Q: The target is a secreted protein from Streptomyces: MKIRRTLTAAVMLGASAVVPTAGAAVAASAPASAARIAAVDCDWDIEGREGIRHMHYKAGATFRGGPYSECDGYKQPNQGWAHATCYYYNPARGTKWFWSPDWTSWVYSGNVTFPYGDEPTRRC

The starting binder is this nanobody: QVQLQESGGGLVQAGGSLRVSCAASGRKKRIFAMAWFRQAPGKEREFLAAMIANIIAKYGDSVRGRFTISRDYAKNSVDLQLDGLRPEDTAVYYCAAKSKVTLDVGESDFDYWGQGTQVTVSS

Predicted complex (target, then binder):
């Protein structure tokens, strides 16, 4: 007897979709700083989680203790996602940085994108 | 300065469980990672577990599968669940924290230390 039960494999057509493909490139470093000036704050914490945006970071993006290229940090081995809440703009160096509460750390704007919306508009 | 306070230690029978907690307080710097260590009499301090960047849990080999680290976001604290306790787990359990943005979890990588809480496991 019979019943042939058939399962057609549901082909997962992963419509791509999702992620803009611009810039699967190697992460960029922050612009070289000529600062031999006063020590920068590499231990800068931002309270609050208002204004969360979904941030995609490149492989090689470094998450640092402060929004300055002088600060040590963790270089991400893989691309990934994190939350970002606010930005810091350094007019002397022309650099913009985002605070990530997930990593309690800062990342240079050249190493991240916001494919699903706007980047953070609140100044830290 | 970050101040760390442990709680939850005590006496328990072998095979039993305890939960130790660590709360960070005071005027604090940015905390990147919090960890648990222990020290038994006559032994060096031993790494148990760490919560890094609020998202990565690491475990020492001697406690893998028996201890679980977790973060309590509401209390700004980190807890260690101690299951399957044995007499050789008897030690002072220390909470530690660091601000440096690295994944290293050696004893010398942590700048702030609690006073410790005693865990005693009876036969």
């Amino acid at each position: 007897m019979k019943i042939r039960r058939t399962l057609t494999a549901a082909v997962m057509l992963g419509a791509s979709a999702v992620v803009p493909t611009a810039g699967a490139a190697v992460a960029a470093s922050a612009p070289a700083s000529a600062a031999r000036i006063a020590a920068v704050d590499c231990d800068w914490d931002i309270e609050g989680r208002e204004g969360i945006r979904h941030m995609h970071y490149k492989a090689g993006a470094t998450f640092r203790g402060g929004p300055y290229s002088e600060c040590d940090g963790y270089k991400q081995p893989n691309q990934g996602w994190a939350h970002a809440t606010c930005y810091y703009y350094n007019p002397a160096r022309g650099t913009k940085w985002f605070w990530s509460p997930d990593w309690t750390s800062w990342v240079y704007s050249g190493n991240v994108t916001f494919p699903y919306g706007d980047e953070p508009t609140r100044r830290c | 300065q970050v101040q760390l306070q442990e709680s939850g230690g005590g006496l328990v029978q072998a095979g039993g469980s305890l939960r130790v907690s660590c709360a960070a307080s005071g005027r604090k710097k940015r905390i990147f990672a919090m960890a648990w260590f222990r020290q038994a009499p006559g032994k060096e301090r031993e790494f148990l577990a760490a919560m890094i960047a609020n998202i990565i849990a690491k475990y020492g080999d001697s406690v893998r599968g028996r201890f679980t680290i977790s973060r309590d976001y509401a209390k700004n604290s980190v807890d260690l669940q101690l299951d399957g306790l044995r007499p050789e787990d008897t030690a002072v359990y220390y909470c530690a924290a660091k601000s440096k943005v690295t994944l290293d979890v050696g004893e010398s990588d942590f700048d702030y230390w609690g006073q410790g809480t005693q865990v005693t496991v009876s036969s």

A: Every structure and outcome here is predicted rather than measured.

Q: What does p.Asp109Glu do in the binder's CDR3?

A: Asp109 has no stable contact with the target. The candidate ranks about level with the starting design, which remains the current lead. Glutamate finds no partner either, though the backbone of binder Ile31 gains a hydrogen bond to target Thr104.

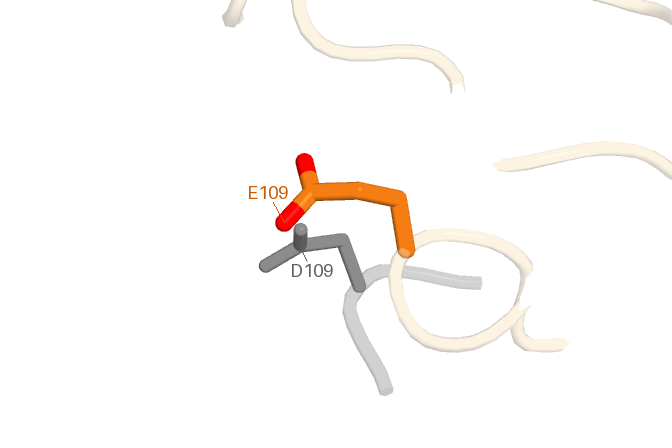
The site of p.Asp109Glu, old side chain gray and new orange, with no target residue (blue in other close-ups) near enough to draw. Here and below, any dashes link polar atoms that lie close in one sampled model; a bond that most other predictions lack is treated as absent in the text.

Q: And p.Asp104Gly, in the same loop?

A: Binder Asp104 also lacks a lasting contact. The ranking is essentially unchanged, so the mutation is left behind. Glycine does not engage the target either.

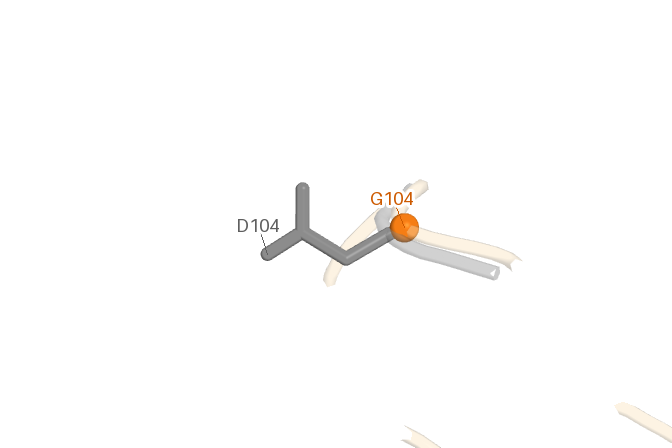
The site of p.Asp104Gly, with no target residue close enough to show.

Q: What about p.Ile55Val, p.Lys58Glu and p.Asp109Glu together?

A: Ile55 in CDR2 rests against target Trp103, while Lys58 and Asp109 have no regular partners. This candidate ranks far higher and becomes the current lead.

The pose shifts: Val55 meets target Asp102 and Trp103, Glu58 grazes target Arg5, and Glu109 stays free. In CDR1, Arg30 gains hydrogen bonds to the target backbone at Cys42 and Gly65, and Phe32 meets target Tyr74. Binder Val101 leaves target Gly73. The smaller valine may let the loops settle better, but neither CDR2 mutation is isolated, and p.Asp109Glu alone is neutral.

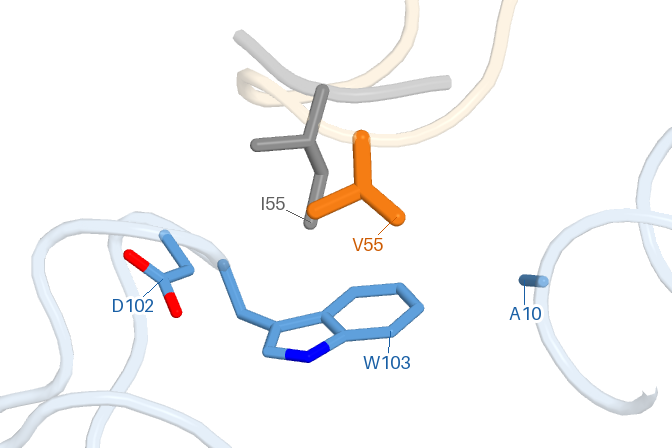
The p.Ile55Val site with target Ala10, Asp102 and Trp103, the old binder overlaid on the new pose.

Q: How does p.Asp104Gly fare on this background?

A: Asp104 still has no firm contact. The candidate ranks about the same, and the current lead stands. The pose moves, but glycine gains no steady partner.

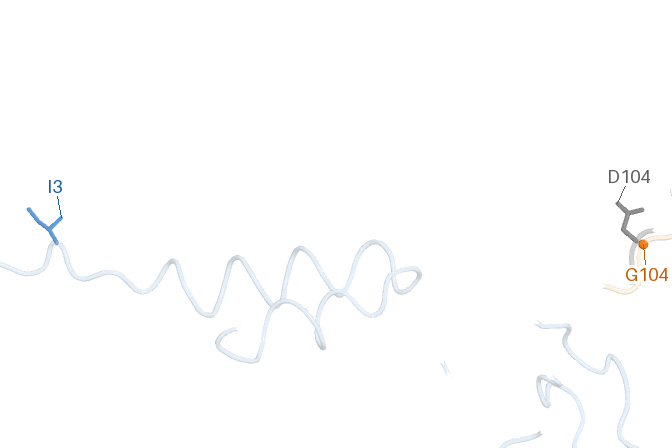
The p.Asp104Gly site with target Ile3.

Q: What happens with p.Ala53Lys in CDR2?

A: Ala53 lies against target Trp103. The candidate ranks far lower and is dropped. It cannot be placed reliably on the target, perhaps because a long, charged side chain does not fit where a methyl group meets the ring.

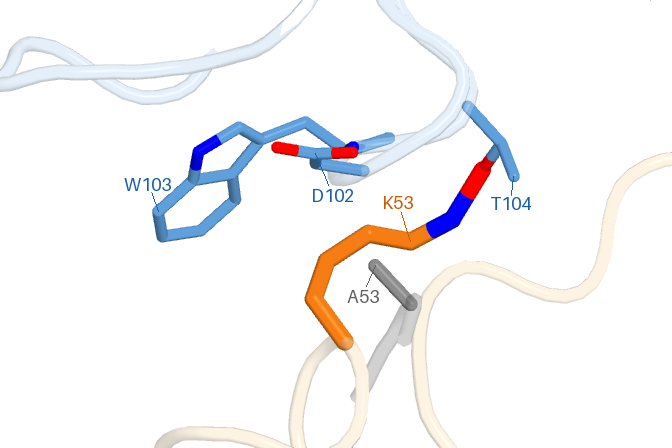
The p.Ala53Lys site with target Asp102, Trp103 and Thr104.

Q: And combining p.Arg27Val, p.Arg30Gln and p.Ala53Met?

A: Binder Arg27 forms a salt bridge with target Asp45. Arg30 forms one with target Asp43 and hydrogen-bonds to the backbone of Cys42, Gly65 and Thr104. Ala53 touches target Trp103. Ranking far lower, the combination is discarded. No dependable pose emerges. Lost positive charge beside the aspartates or added bulk at position 53 could be responsible.

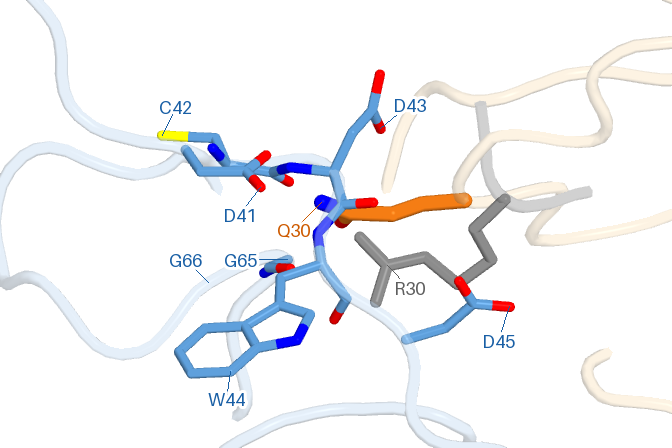
The p.Arg30Gln site, overlaid on the earlier pose, with target residues including Cys42, Asp43, Asp45 and Gly65.

Q: What comes of p.Ile56Lys in CDR2?

A: Ile56 leans on target Trp103. This candidate ranks higher and takes over as the current lead. Lysine keeps that contact in a shifted pose. Its flexible, positively tipped chain may suit an aromatic ring on an acidic surface, though it forms no new salt bridge.

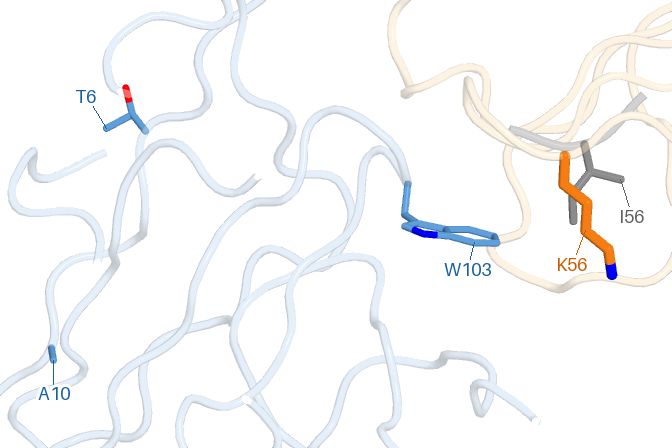
The p.Ile56Lys site with target Thr6, Ala10 and Trp103.

Q: How about p.Arg30Gly?

A: Binder Arg30 pairs with target Asp43 and bonds to the backbone of Cys42, Gly65 and Thr104. The candidate ranks far lower, so arginine stays. Glycine offers only a backbone hydrogen bond to target Asp45, and the pose shifts, bringing binder Val101 against target Arg64. The arginine side chain appears to anchor CDR1.

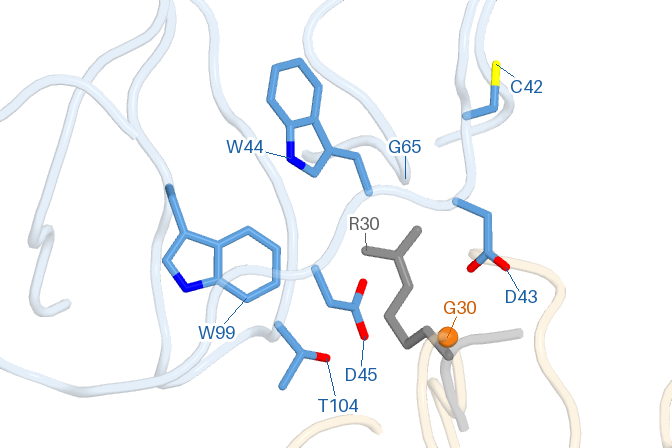
The p.Arg30Gly site with target residues including Cys42, Asp43, Asp45, Gly65 and Thr104.

Q: What does p.Ser99Thr do in CDR3?

A: Ser99 makes no persistent target contact. The mutation ranks higher, and this candidate becomes the current lead. Threonine makes none either, so the contacts do not explain the gain.

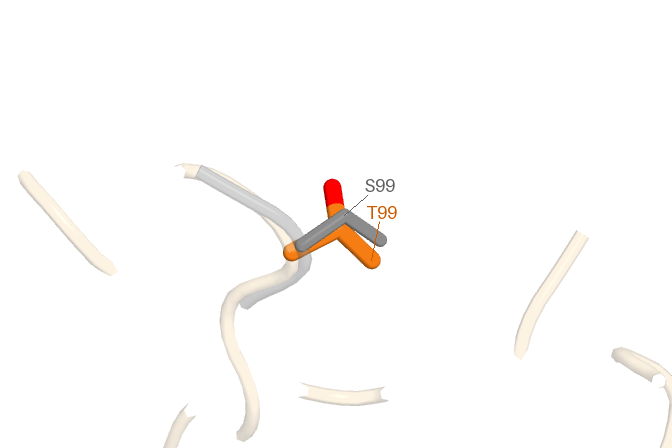
The site of p.Ser99Thr, with no target residue near enough to draw.

Q: What about p.Phe32Trp, p.Ala53His and p.Leu103Trp at once?

A: Binder Phe32 and Leu103 both touch target Tyr74, and Ala53 touches target Trp103. The candidate ranks far lower and is set aside. Its placement is uncertain. Every replacement is larger, which suggests crowding, but no single mutation can be blamed.

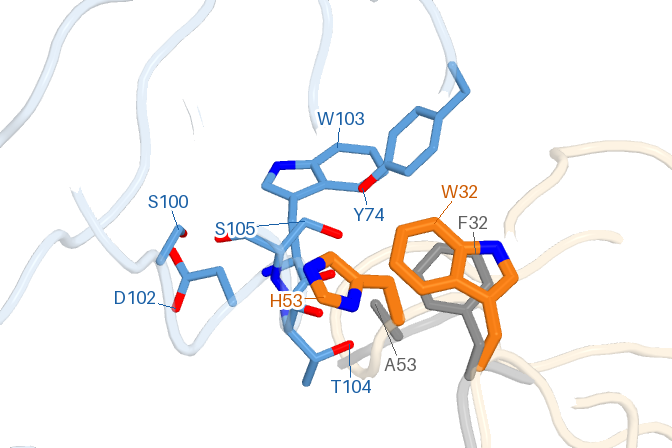
The p.Ala53His and p.Phe32Trp sites, overlaid on the earlier pose, with target residues including Tyr74 and Trp103.

Q: And p.Arg30Lys?

A: Arg30 holds target Asp43 and the backbone of Cys42, Gly65 and Thr104. Lysine ranks lower and is not kept. It retains the Thr104 bond, but its salt bridge goes to target Asp45, and the Cys42 and Gly65 bonds vanish. Binder Val101 also loses target Gly65. Charge alone seems insufficient: arginine's broad guanidinium group can bridge backbone carbonyls that lysine's amine cannot span.

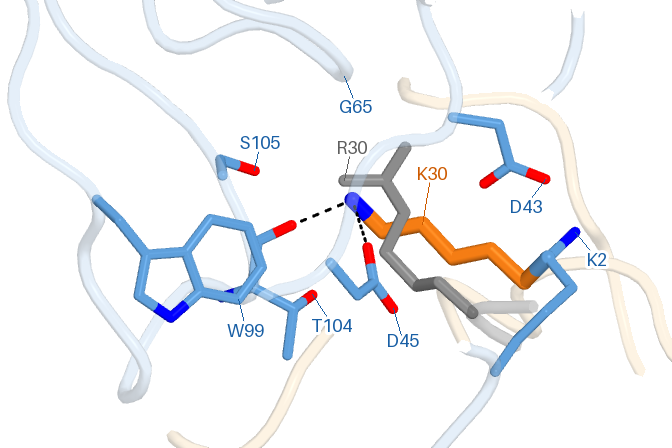
The p.Arg30Lys site with target residues including Asp43, Asp45, Gly65 and Thr104.

Q: How does p.Phe32Tyr fare?

A: Binder Phe32 sits against target Tyr74. This candidate ranks far lower, leaving the current lead in place. Tyrosine keeps the contact and adds hydrogen bonds to target Tyr74 and the backbone of Trp103, so the contacts do not account for the drop. Burying the hydroxyl may cost more than those bonds repay.

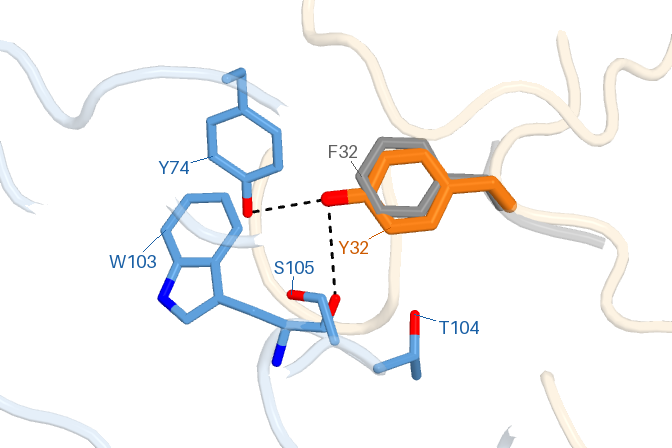
The p.Phe32Tyr site with target Tyr74, Trp103, Thr104 and Ser105.

Q: What if p.Lys56Ile restores the original residue?

A: Lys56 lies along target Trp103. The reversal ranks far lower, so lysine remains. Isoleucine still touches the ring, but the pose shifts. Binder Arg30 loses its salt bridge to target Asp43 and its bonds to Cys42 and Gly65. Binder Lys29 pairs with that aspartate instead, and Val101 reaches target Gly73. Lys56 may therefore favor an orientation that keeps Arg30 seated.

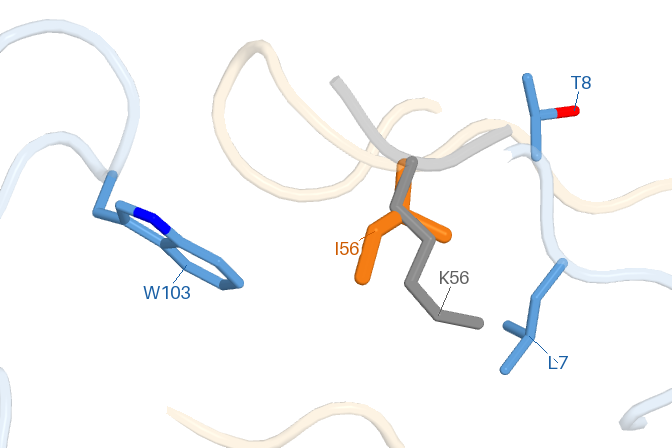
The p.Lys56Ile site with target Leu7, Thr8 and Trp103, the old binder overlaid on the new pose.

Q: What follows from p.Lys29Arg, p.Ala53Met and p.Val55Tyr?

A: Binder Lys29 touches target Asp43, Ala53 touches target Trp103, and Val55 meets both that ring and target Asp102. Together the mutations rank far lower and are dropped. The prediction settles on no clear pose. Extra bulk around the tryptophan is a plausible cause, though the effects cannot be separated.

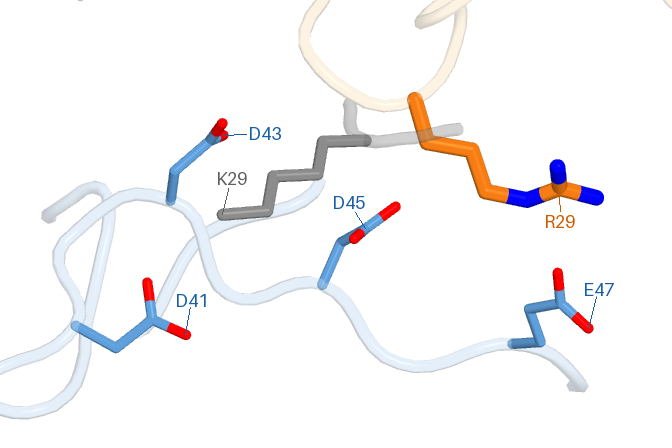
The p.Lys29Arg site, overlaid on the earlier pose, with target Asp41, Asp43, Asp45 and Glu47.

Q: And p.Val55Phe by itself?

A: Val55 nestles against target Asp102 and Trp103. Phenylalanine ranks far lower, and valine is retained. The ring touches the same residues, so the difference may lie in fit. A preference for small side chains would agree with the isoleucine and tyrosine results here.

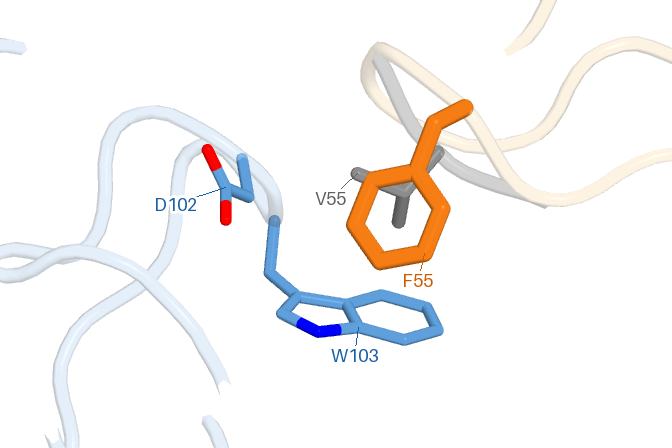
The p.Val55Phe site with target Asp102 and Trp103.

Q: What does p.Arg30Gly do with binder Thr99 present?

A: Arg30 still links target Asp43 with the backbone of Cys42, Gly65 and Thr104. Again the candidate ranks far lower and is discarded. In the shifted pose, the glycine backbone bonds to target Asp45 and binder Val101 meets target Arg64. Thr99 apparently cannot compensate for the missing anchor.

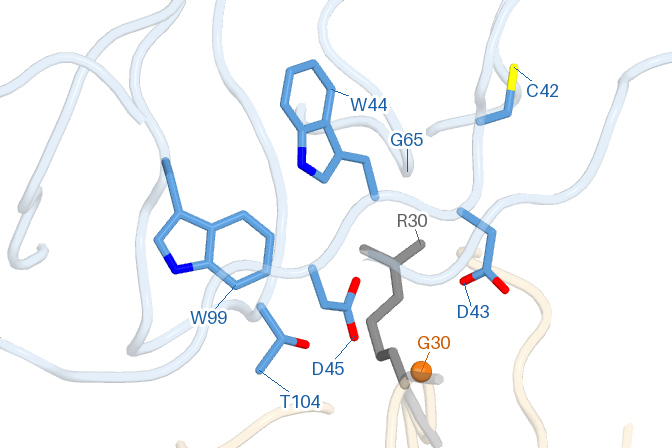
The p.Arg30Gly site with target residues including Cys42, Asp43, Asp45, Gly65 and Thr104.

Q: Which design ranks highest overall?

A: The one carrying p.Ile55Val, p.Ile56Lys, p.Lys58Glu, p.Ser99Thr and p.Asp109Glu. It ranks far higher than the start and has a confidently predicted interface: QVQLQESGGGLVQAGGSLRVSCAASGRKKRIFAMAWFRQAPGKEREFLAAMIANVKAEYGDSVRGRFTISRDYAKNSVDLQLDGLRPEDTAVYYCAAKTKVTLDVGESEFDYWGQGTQVTVSS

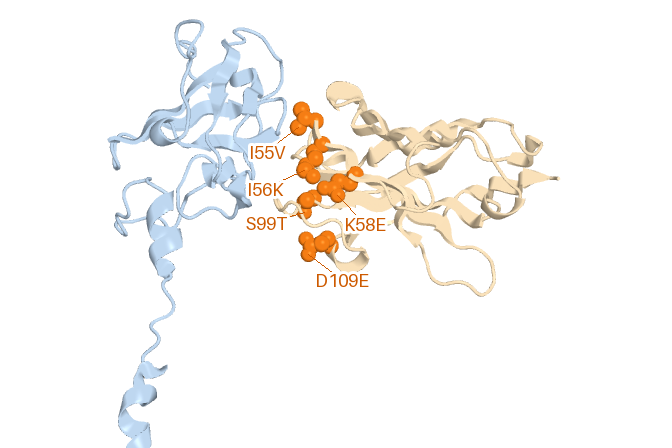
The final complex, target pale blue and binder pale orange, with side chains that differ from the start as orange spheres.

Q: What does this target want from a binder?

A: The predictions favor arginine at binder position 30, pairing with target Asp43 and bonding to the backbone of Cys42, Gly65 and Thr104. Binder Arg27 and Lys29 add positive charge beside the same aspartate.

Around target Trp103, they favor a CDR2 with small Ala53, compact Val55 and Lys56, while Asn54 bonds to the target backbone at Pro101 and Asp102. Target Tyr74 takes nonpolar contacts from binder Phe32, Val101 and Leu103. Binder Thr99 is favored without any steady contact, whereas the mutations at 104 and 109 matter little alone.

The predictions disfavor glycine or lysine at 30, tyrosine at 32, aromatic bulk at 55 and isoleucine at 56. Every candidate enlarging Ala53 also ranks far lower, although only lysine is tested alone there.